# Fitting a nanobody to the strands and loops of a predicted endonuclease

The site on this target, a predicted endonuclease from unclassified Oscillospiraceae, poses a problem of mixed chemistry. Nonpolar side chains on its strands lie close to acidic ones, and covering the first kind risks stripping water from the second. The binder was a nanobody, with three variable loops, CDR1 to CDR3, on a supporting framework. All structures and outcomes here came from computational prediction, and real binding may differ.

Target sequence, possibly one domain of the protein: MTDKRRTGNIAEQAVVDAMTSKGFQLITRNYNVHNVGEIDIAMRKGDTVYIIEVKSRLSGNPYQSSCEAVLGSKRRKVINTTKYLLRHYGLEEYDVIFLAGCVTHNKSGLVQKIEIIPFE

Starting nanobody: QVQLVEYGGGSVQAGGYLRLSCVASGSTFSRYSFGWYRQAPGKERELVASITVGDFIYYADSVKGRFTISRDNAKNTVYLQMNSLKPEDTAVYYCAARRYTALGKDYWGQGTQVTVSS

In silico complex, binder last:
């Protein structure tokens, strides 16, 4: 496992843990549909599915992109992939909320901050 | 279907404050995400703040630390508390409701004018 994949896995787990501690239940992680797209994390609470894209940031880097920003093509892929996910798990009647999970870590990879912010 | 009405706009001096309210009528308020948008003359409408089902909150960089969005499900109302107002906050402010189902439809209020004079 490369250092980038290890860092990404740690960031995703941190988001799952933070959401689980607030009563959200995990549906799946790293859901992929060939030639459509991928979903980092899908959680549920009540009748709502929360689709979370995780972004890792290095503490103190002034040039990294805003966590709130979502590119149009990436947003479209997330929405399309979500339709497959909902069908796969029988959740087509559920409301969907799209979130960015912004994880800030230091040089050693220690998670320092988690921000979970809606996009679109 | 949801109808939205904004209240609380007006004129205020720079450094002042206003509280906007968006009262929703119609169907299930608690299942909607809400956003406050603003549009100044000659500019595109921009998202200022939003609050989801589950209470996840977004603020535009231009208002972070000055504006606060909240919702009261018992009163079917969304609020925008605007502190430390600046002339560049002058705009028509719109409340919008969104529910991400298969339909994906947005509902908009009529807007309320906020004018901040220097």
């Amino acid at each position: 496992m490369t250092d980038k994949r290890r860092t990404g896995n740690i960031a995703e787990q941190a988001v799952v843990d933070a959401m689980t501690s607030k009563g959200f239940q995990l549906i799946t992680r790293n859901y992929n549909v060939h030639n459509v797209g991928e979903i980092d994390i899908a959680m549920r609470k009540g009748d709502t599915v929360y689709i979370i894209e995780v972004k890792s940031r290095l503490s103190g880097n002034p040039y990294q992109s805003s966590c709130e920003a979502v590119l149009g093509s990436k947003r479209r892929k997330v929405i399309n992939t979500t339709k497959y996910l909902l069908r796969h798990y029988g959740l087509e009647e559920y409301d969907v909320i799209f979130l960015a999970g912004c994880v800030t870590h230091n040089k050693s990879g220690l998670v320092q901050k988690i921000e979970i912010i809606p996009f679109e | 279907q949801v109808q939205l009405v904004e209240y609380g706009g007006g004129s205020v001096q720079a450094g002042g404050y206003l509280r906007l309210s968006c009262v929703a009528s119609g169907s299930t308020f608690s299942r909607y995400s809400f956003g406050w948008y603003r549009q100044a003359p000659g500019k595109e409408r921009e998202l200022v703040a939003s609050i989801t089902v589950g209470d996840f909150i977004y603020y535009a960089d231009s208002v972070k630390g000055r504006f606060t969005i909240s919702r009261d499900n018992a009163k079917n109302t969304v609020y925008l508390q605007m502190n430390s107002l600046k002339p560049e906050d002058t705009a028509v402010y719109y409340c919008a409701a969104r529910r991400y189902t298969a339909l994906g439809k947005d509902y908009w209020g009529q807007g309320t004018q906020v004018t901040v004079s220097s």

Numbering runs sequentially along each chain, without an antibody scheme. Swaps always refer to the nanobody, and each variant was built on and compared with the best design so far.

In the starting model, CDR2 supplied much of the nonpolar contact, with Phe56 against the target's Met19, Phe24, Tyr50, Leu99 and Ile116. Arg31 and Arg99 formed salt bridges with target Asp95, while Tyr100 made a backbone-to-backbone hydrogen bond with target Val96.

## Thr52→Ser, Val53→Ile, Ile57→Val and Arg99→Pro

This variant was a large predicted loss and could not be placed reliably on the target. In CDR2, Thr52 had rested on target Ile97 and Pro118, while Val53 and Ile57 made only glancing contact. In CDR3, proline removed the charge that paired with target Asp95 and restricted the backbone, making it a plausible cause.

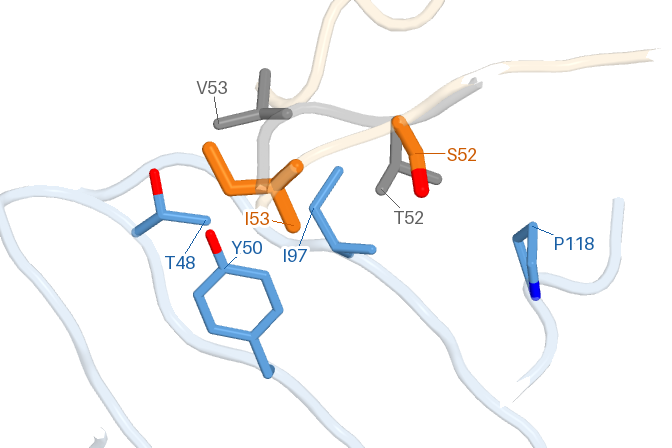
Val53→Ile and Thr52→Ser, overlaid on the earlier design's pose near target Tyr50, Ile97 and Pro118, with old side chains gray, new ones orange and target residues blue. The close-ups each come from a single predicted structure, whose polar contacts are dashed; the discussion ignores those that don't recur across predictions.

## Tyr58→Asn and Arg98→Leu

The modelled interaction got much weaker, leaving no trustworthy pose. Tyr58 in CDR2 had lain against target Pro118, and small, polar asparagine offers little of an aromatic ring's surface. Arg98 in CDR3 had only grazed target Glu120, though its charge may still have helped.

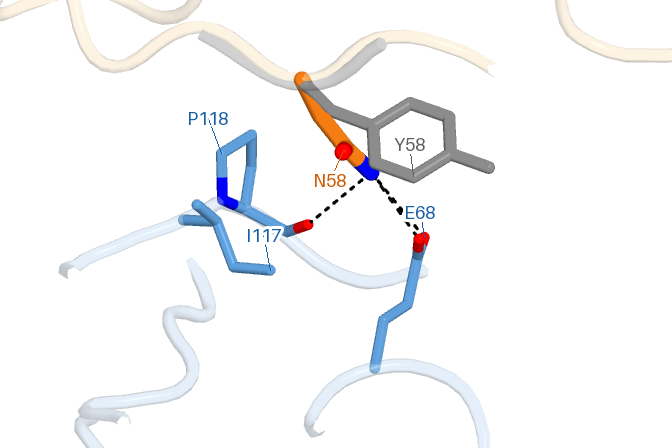
Tyr58→Asn beside target Glu68, Ile117 and Pro118.

## Thr52→Lys, Arg98→Asn and Arg99→Glu

These swaps came out far behind in the prediction, and the pose was uncertain. Lysine brought a charge to where Thr52 had met nonpolar target Ile97 and Pro118. CDR3 also lost both arginines, with glutamate likely to repel target Asp95, the former partner of Arg99.

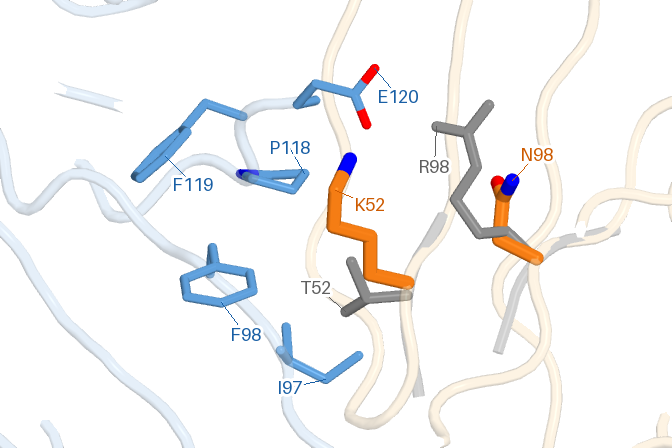
Thr52→Lys and Arg98→Asn, overlaid on the earlier pose near target Ile97, Pro118 and Glu120.

## Thr52→Trp and Gly54→Leu

Enlarging both CDR2 residues was predicted to be severely damaging. Gly54 had only brushed target Tyr50, whereas Thr52 already sat against target Ile97 and Pro118, where tryptophan may not have fitted. No dependable pose emerged to confirm that.

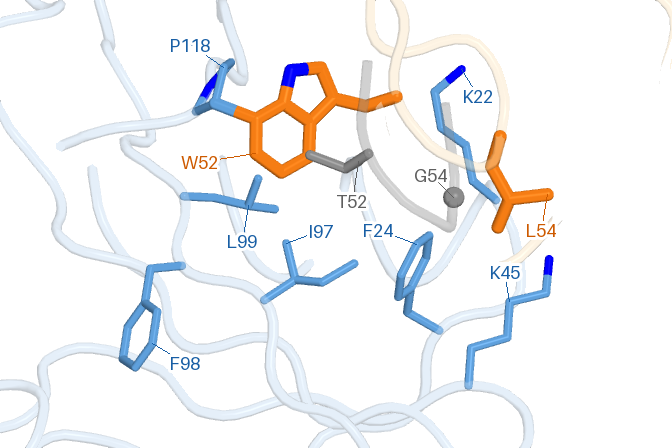
Thr52→Trp and Gly54→Leu among target Phe24, Ile97, Leu99 and Pro118.

## Ser33→Thr, Gly54→Leu and Tyr58→Trp

The result was a steep predicted loss, without a settled binding position. Ser33 in CDR1 and Gly54 had been marginal contacts, near target Ile97 and Tyr50 respectively. Tryptophan's larger ring may have spoiled the fit of position 58 on target Pro118, but all three swaps added bulk.

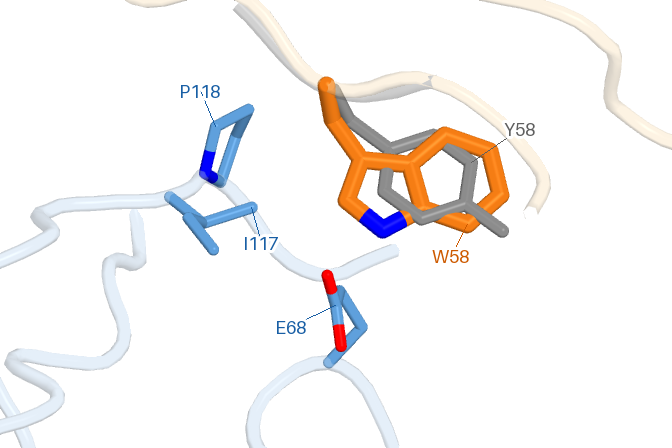
Tyr58→Trp, overlaid on the earlier pose beside target Glu68, Ile117 and Pro118.

## Val53→Pro, Thr101→Ser and Ala102→Arg

This variant came out ahead in the prediction and became the best design so far. Pro53 settled against target Ile97, which valine had only skimmed, and its ring may also have steadied CDR2. In CDR3, Ser101 largely gave up threonine's contact with target Asp95, but Arg102 formed a salt bridge with target Glu93 where alanine had no lasting partner. The new packing and the new charge pair could both have contributed.

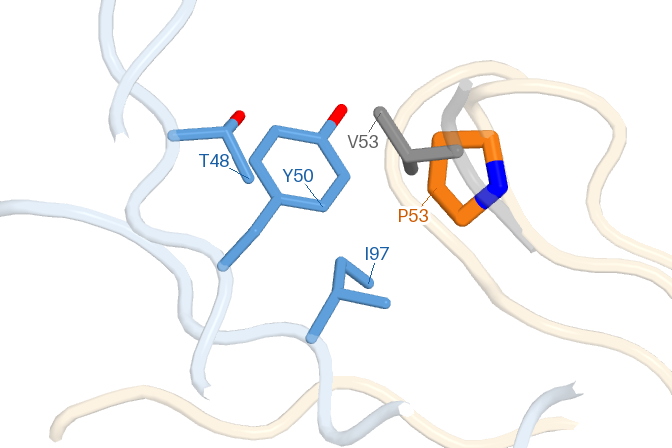
Val53→Pro near target Thr48, Tyr50 and Ile97.

## Arg31→Lys and Lys105→Arg

The pair was predicted to be tolerated, with no clear change, and was not kept. In CDR1, Arg31 had by now bridged to target Asp47 and Asp95, while lysine scarcely reached Asp95. Position 105 in CDR3 had no steady contact either way, and Tyr58 gained packing on target Ile117. The Arg31 salt bridges therefore seemed dispensable.

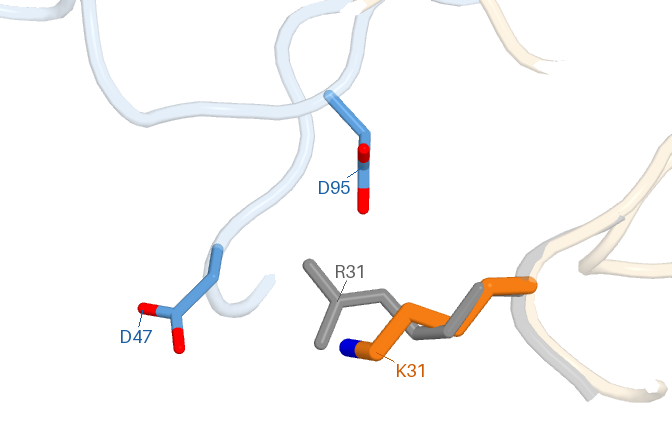
Arg31→Lys near target Asp47 and Asp95.

## Ser50→Thr, Gly54→Ala and Phe56→Leu

These CDR2 swaps brought a large predicted loss and no credible pose. Ser50 and Gly54 had been at the fringe of the contact, but Phe56 had covered the patch around target Met19, Phe24 and Leu99. Leucine is also hydrophobic, so ring size and shape may have mattered there.

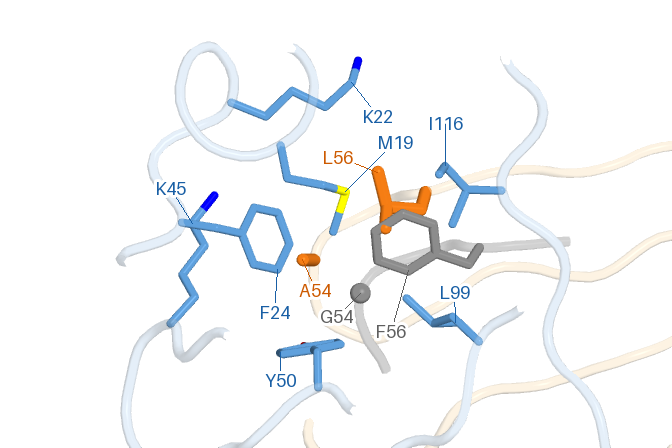
Phe56→Leu and Gly54→Ala near target Met19, Phe24, Tyr50, Leu99 and Ile116.

## Arg31→Lys, Gly54→Leu, Asp55→Gly and Asp106→Leu

The modelled interaction got stronger, and all four swaps were carried forward. Leu54 reached target Phe24, adding nonpolar contact that glycine could not offer, although Phe56 lost its packing on target Tyr50. Lys31 again gave up the salt bridges. Positions 55 and 106 had no steady contacts before or after, but removing their negative charges may have suited the acidic site.

Gly54→Leu had appeared in two heavily losing variants. Its companions, or the earlier background, may explain those results better than leucine itself.

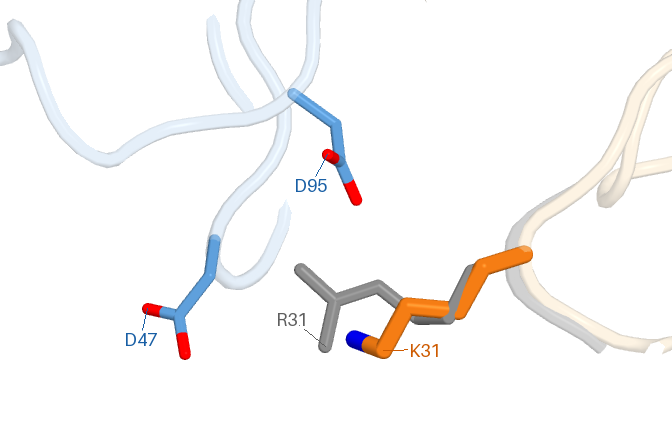
Arg31→Lys with target Asp47 and Asp95.

## Pro53→Gly, Leu54→Lys, Phe56→Arg and Tyr100→Arg

This set fell far behind in the prediction, and its placement was unreliable. It removed the side chains that had packed on target Ile97, Phe24, the Met19 patch and Phe98. Three replacements were charged, and burying them against nonpolar surface would probably have been costly.

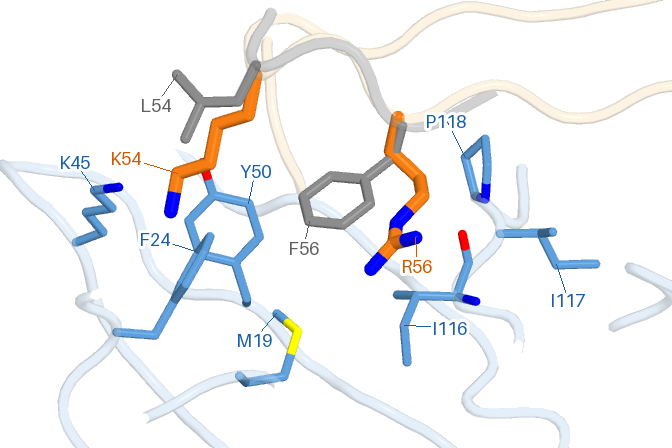
Phe56→Arg and Leu54→Lys, overlaid on the earlier pose near target Met19, Phe24 and Ile116.

## Arg98→Leu and Tyr100→Phe

A large predicted loss followed these CDR3 swaps. Arg98 had by now formed a salt bridge with target Glu120, despite lying near the like charge of target Arg75, and leucine hardly reached Glu120. Phe100 kept the backbone bond and the packing on target Val96 and Phe98, and added target Ile79, but lost tyrosine's hydrogen bond to target Arg75. The extra nonpolar contact apparently could not repay the polar losses.

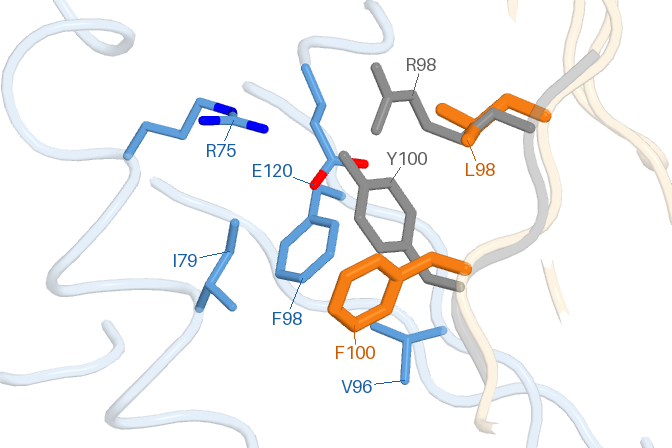
Tyr100→Phe and Arg98→Leu near target Arg75, Ile79, Val96, Phe98 and Glu120.

## Tyr100→Phe and Arg102→Leu

Here the modelled interaction got weaker, and the CDR3 contacts rearranged. Leu102 left target Glu93 for target Ile79 and Phe98, Phe100 moved onto target Asp95, and Ser101 took over the backbone bond to target Val96. Framework Leu47 gained contact with target Glu120, but Arg98 lost its salt bridge there. The loop seemed to have slipped along the strand, perhaps drawn by leucine toward nonpolar surface.

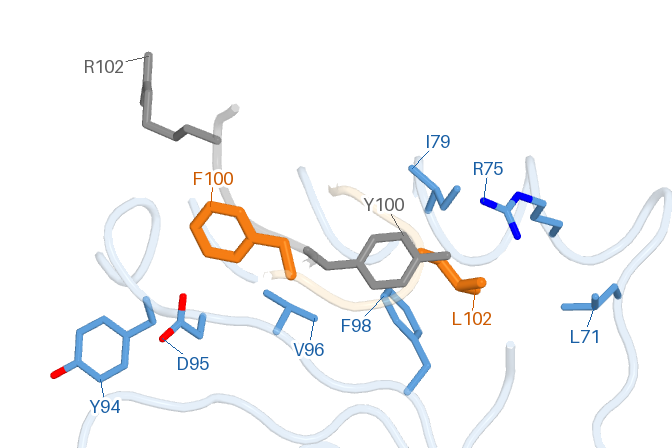
Tyr100→Phe and Arg102→Leu near target Ile79, Asp95, Val96 and Phe98.

## Gly35→Ala, Phe56→His, Arg98→Phe and Ser101→Arg

The combination was predicted to be highly damaging and yielded no dependable pose. Histidine put a polar ring where Phe56 had met the nonpolar patch, and Phe98 in the nanobody could not form a salt bridge with target Glu120. Gly35 in CDR1 and Ser101 had made little or no contact, so their effects were hard to judge.

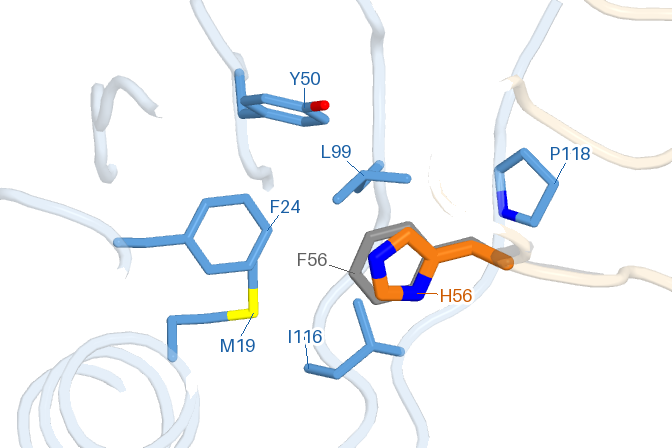
Phe56→His, overlaid on the earlier pose near target Met19, Phe24, Leu99 and Ile116.

## Phe56→Val, Arg99→His, Tyr100→Trp and Arg102→Asp

The prediction put this variant far behind, with its position unresolved. Valine shrank the main CDR2 contact, and tryptophan enlarged the residue against target Val96. Mostly neutral histidine was a poor substitute for arginine at target Asp95, and aspartate would be expected to repel target Glu93.

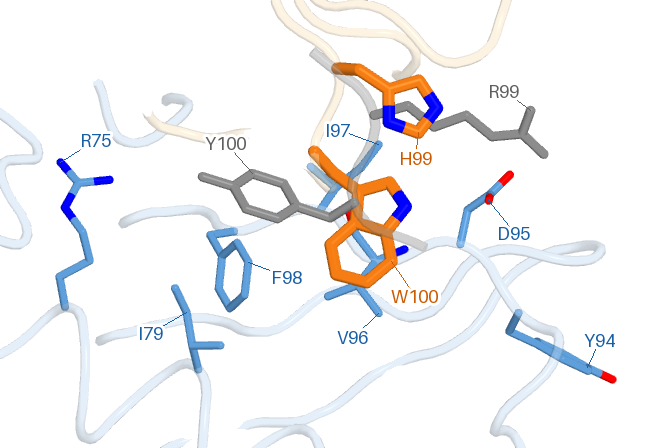
Tyr100→Trp and Arg99→His near target Arg75, Asp95, Val96 and Phe98.

## Leu54→Phe, Phe56→Tyr, Arg98→Gln and Ser101→Ala

Together these were a heavy predicted loss, with no convincing pose. A larger ring and an added hydroxyl may have crowded the CDR2 contacts around target Phe24. Glutamine also removed the charge facing target Glu120, while alanine replaced a serine that only grazed target Tyr94 and Asp95.

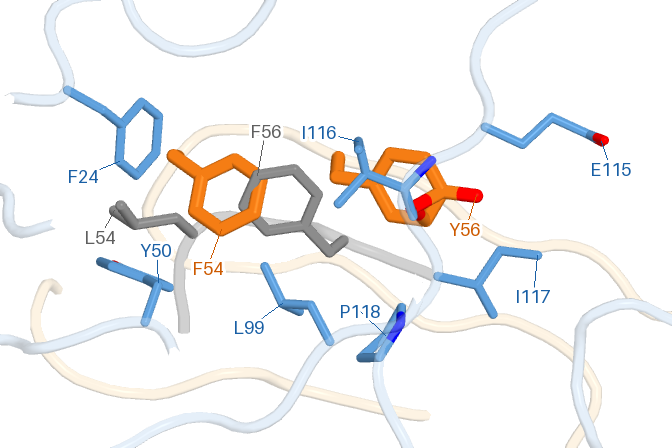
Phe56→Tyr and Leu54→Phe near target Phe24, Tyr50, Leu99 and Ile116.

## Gly35→Lys, Ser50→His, Tyr100→Met and Arg102→Ile

The modelled interaction got far weaker. New contacts did form: Lys35 and Lys31 bridged to target Glu120 and Asp95 respectively, and His50 packed on target Pro118. However, Met100 shifted to target Asp95 and Ile97, losing the backbone bond, and Ile102 abandoned target Glu93 for the helix bearing Ile79 and Lys83. Pro53, Leu54 and Arg99 lost packing too, suggesting that the additions came at the expense of the overall fit.

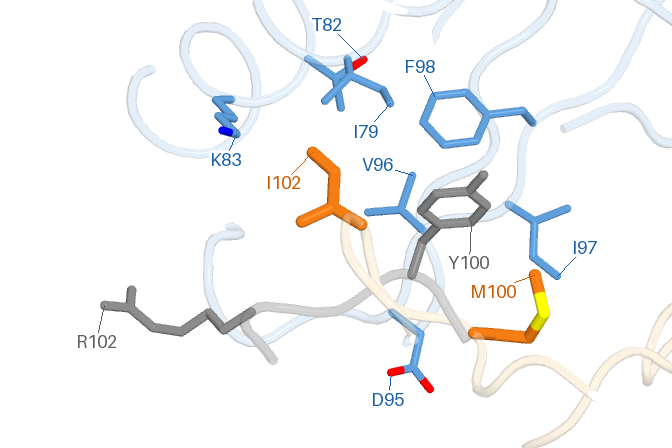
Tyr100→Met and Arg102→Ile near target Ile79, Lys83, Asp95 and Ile97.

## Lys31→Glu and Thr52→Gln

This pair was predicted to be very damaging, and no reliable pose remained. Glutamate placed a negative charge near target Asp95, which lysine had only brushed. Glutamine, longer and more polar than threonine, may have fitted poorly against target Ile97 and Pro118.

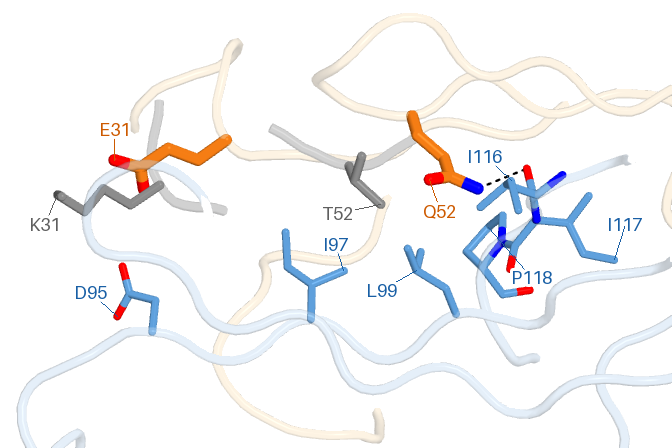
Thr52→Gln and Lys31→Glu near target Asp95, Ile97 and Pro118.

## Leu54→Phe, Arg98→Gly and Arg102→Gly

The variant came out far behind in the prediction and could not be positioned with confidence. The glycines removed the side chains bridging to target Glu120 and Glu93 and probably loosened CDR3. That left open whether phenylalanine could replace Leu54 against target Phe24.

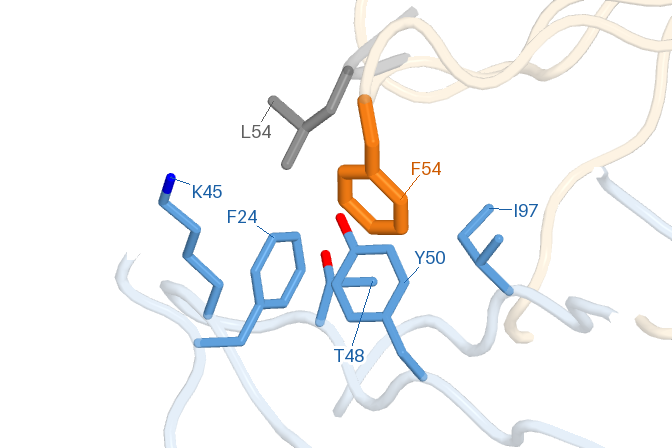
Leu54→Phe, overlaid on the earlier pose near target Phe24, Tyr50 and Ile97.

## Gly104→Leu and Lys105→Arg

These CDR3 swaps gave a predicted gain and were kept. Neither position touched the target steadily before or after, so direct contact did not explain it. Elsewhere, Tyr100 gained packing on target Ile79 and Ser101 a hydrogen bond to target Asp95. Replacing flexible glycine may have steadied the loop, though neither swap was tested alone.

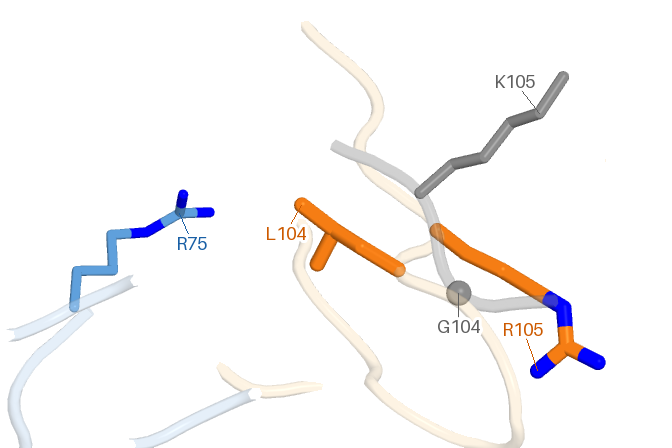
Gly104→Leu and Lys105→Arg, with target Arg75.

## The resulting design

That last variant was the best overall, far ahead of the start in the prediction and with a confidently modelled interface. It carried Arg31→Lys, Val53→Pro, Gly54→Leu, Asp55→Gly, Thr101→Ser, Ala102→Arg, Gly104→Leu, Lys105→Arg and Asp106→Leu.

Final nanobody: QVQLVEYGGGSVQAGGYLRLSCVASGSTFSKYSFGWYRQAPGKERELVASITPLGFIYYADSVKGRFTISRDNAKNTVYLQMNSLKPEDTAVYYCAARRYSRLLRLYWGQGTQVTVSS

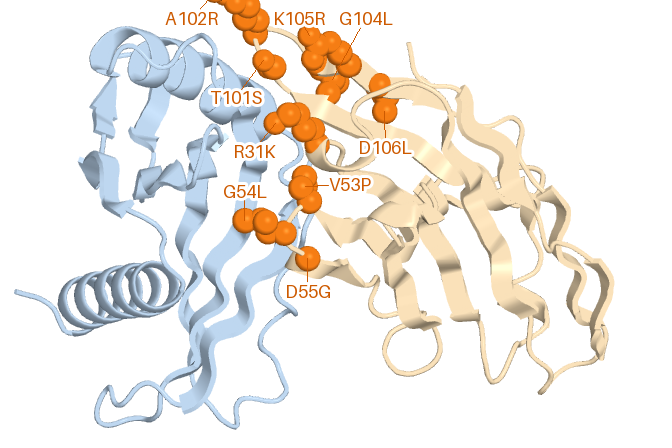
The final complex, with the target pale blue, the binder pale orange and side chains that differ from the start as orange spheres.

## What the target wants from a binder

The predictions favored a closely fitted, largely nonpolar CDR2. That meant Phe56 on target Met19, Phe24, Leu99 and Ile116, compact Thr52 and Pro53 on target Ile97, Leu54 on target Phe24, and aromatic Tyr58 on target Ala69, Ile117 and Pro118.

In CDR3 they favored arginines at 98, 99 and 102, paired respectively with target Glu120, Asp95 and Glu93. Among them, Tyr100 bonded to the backbone of target Val96 and packed on target Ile79 and Phe98, and small, polar Ser101 bonded to target Asp95. Framework Tyr37 and Asp61 added hydrogen bonds to target Glu120 and Ser66.

The predictions disfavored variants that replaced Thr52, Phe56, Tyr58 or Tyr100, removed those arginines, or set acidic side chains against the target's own. Because swaps always came in groups, these remain inferred preferences. Predicted gains came from changing lightly engaged or noncontacting positions while keeping the central side chains in place.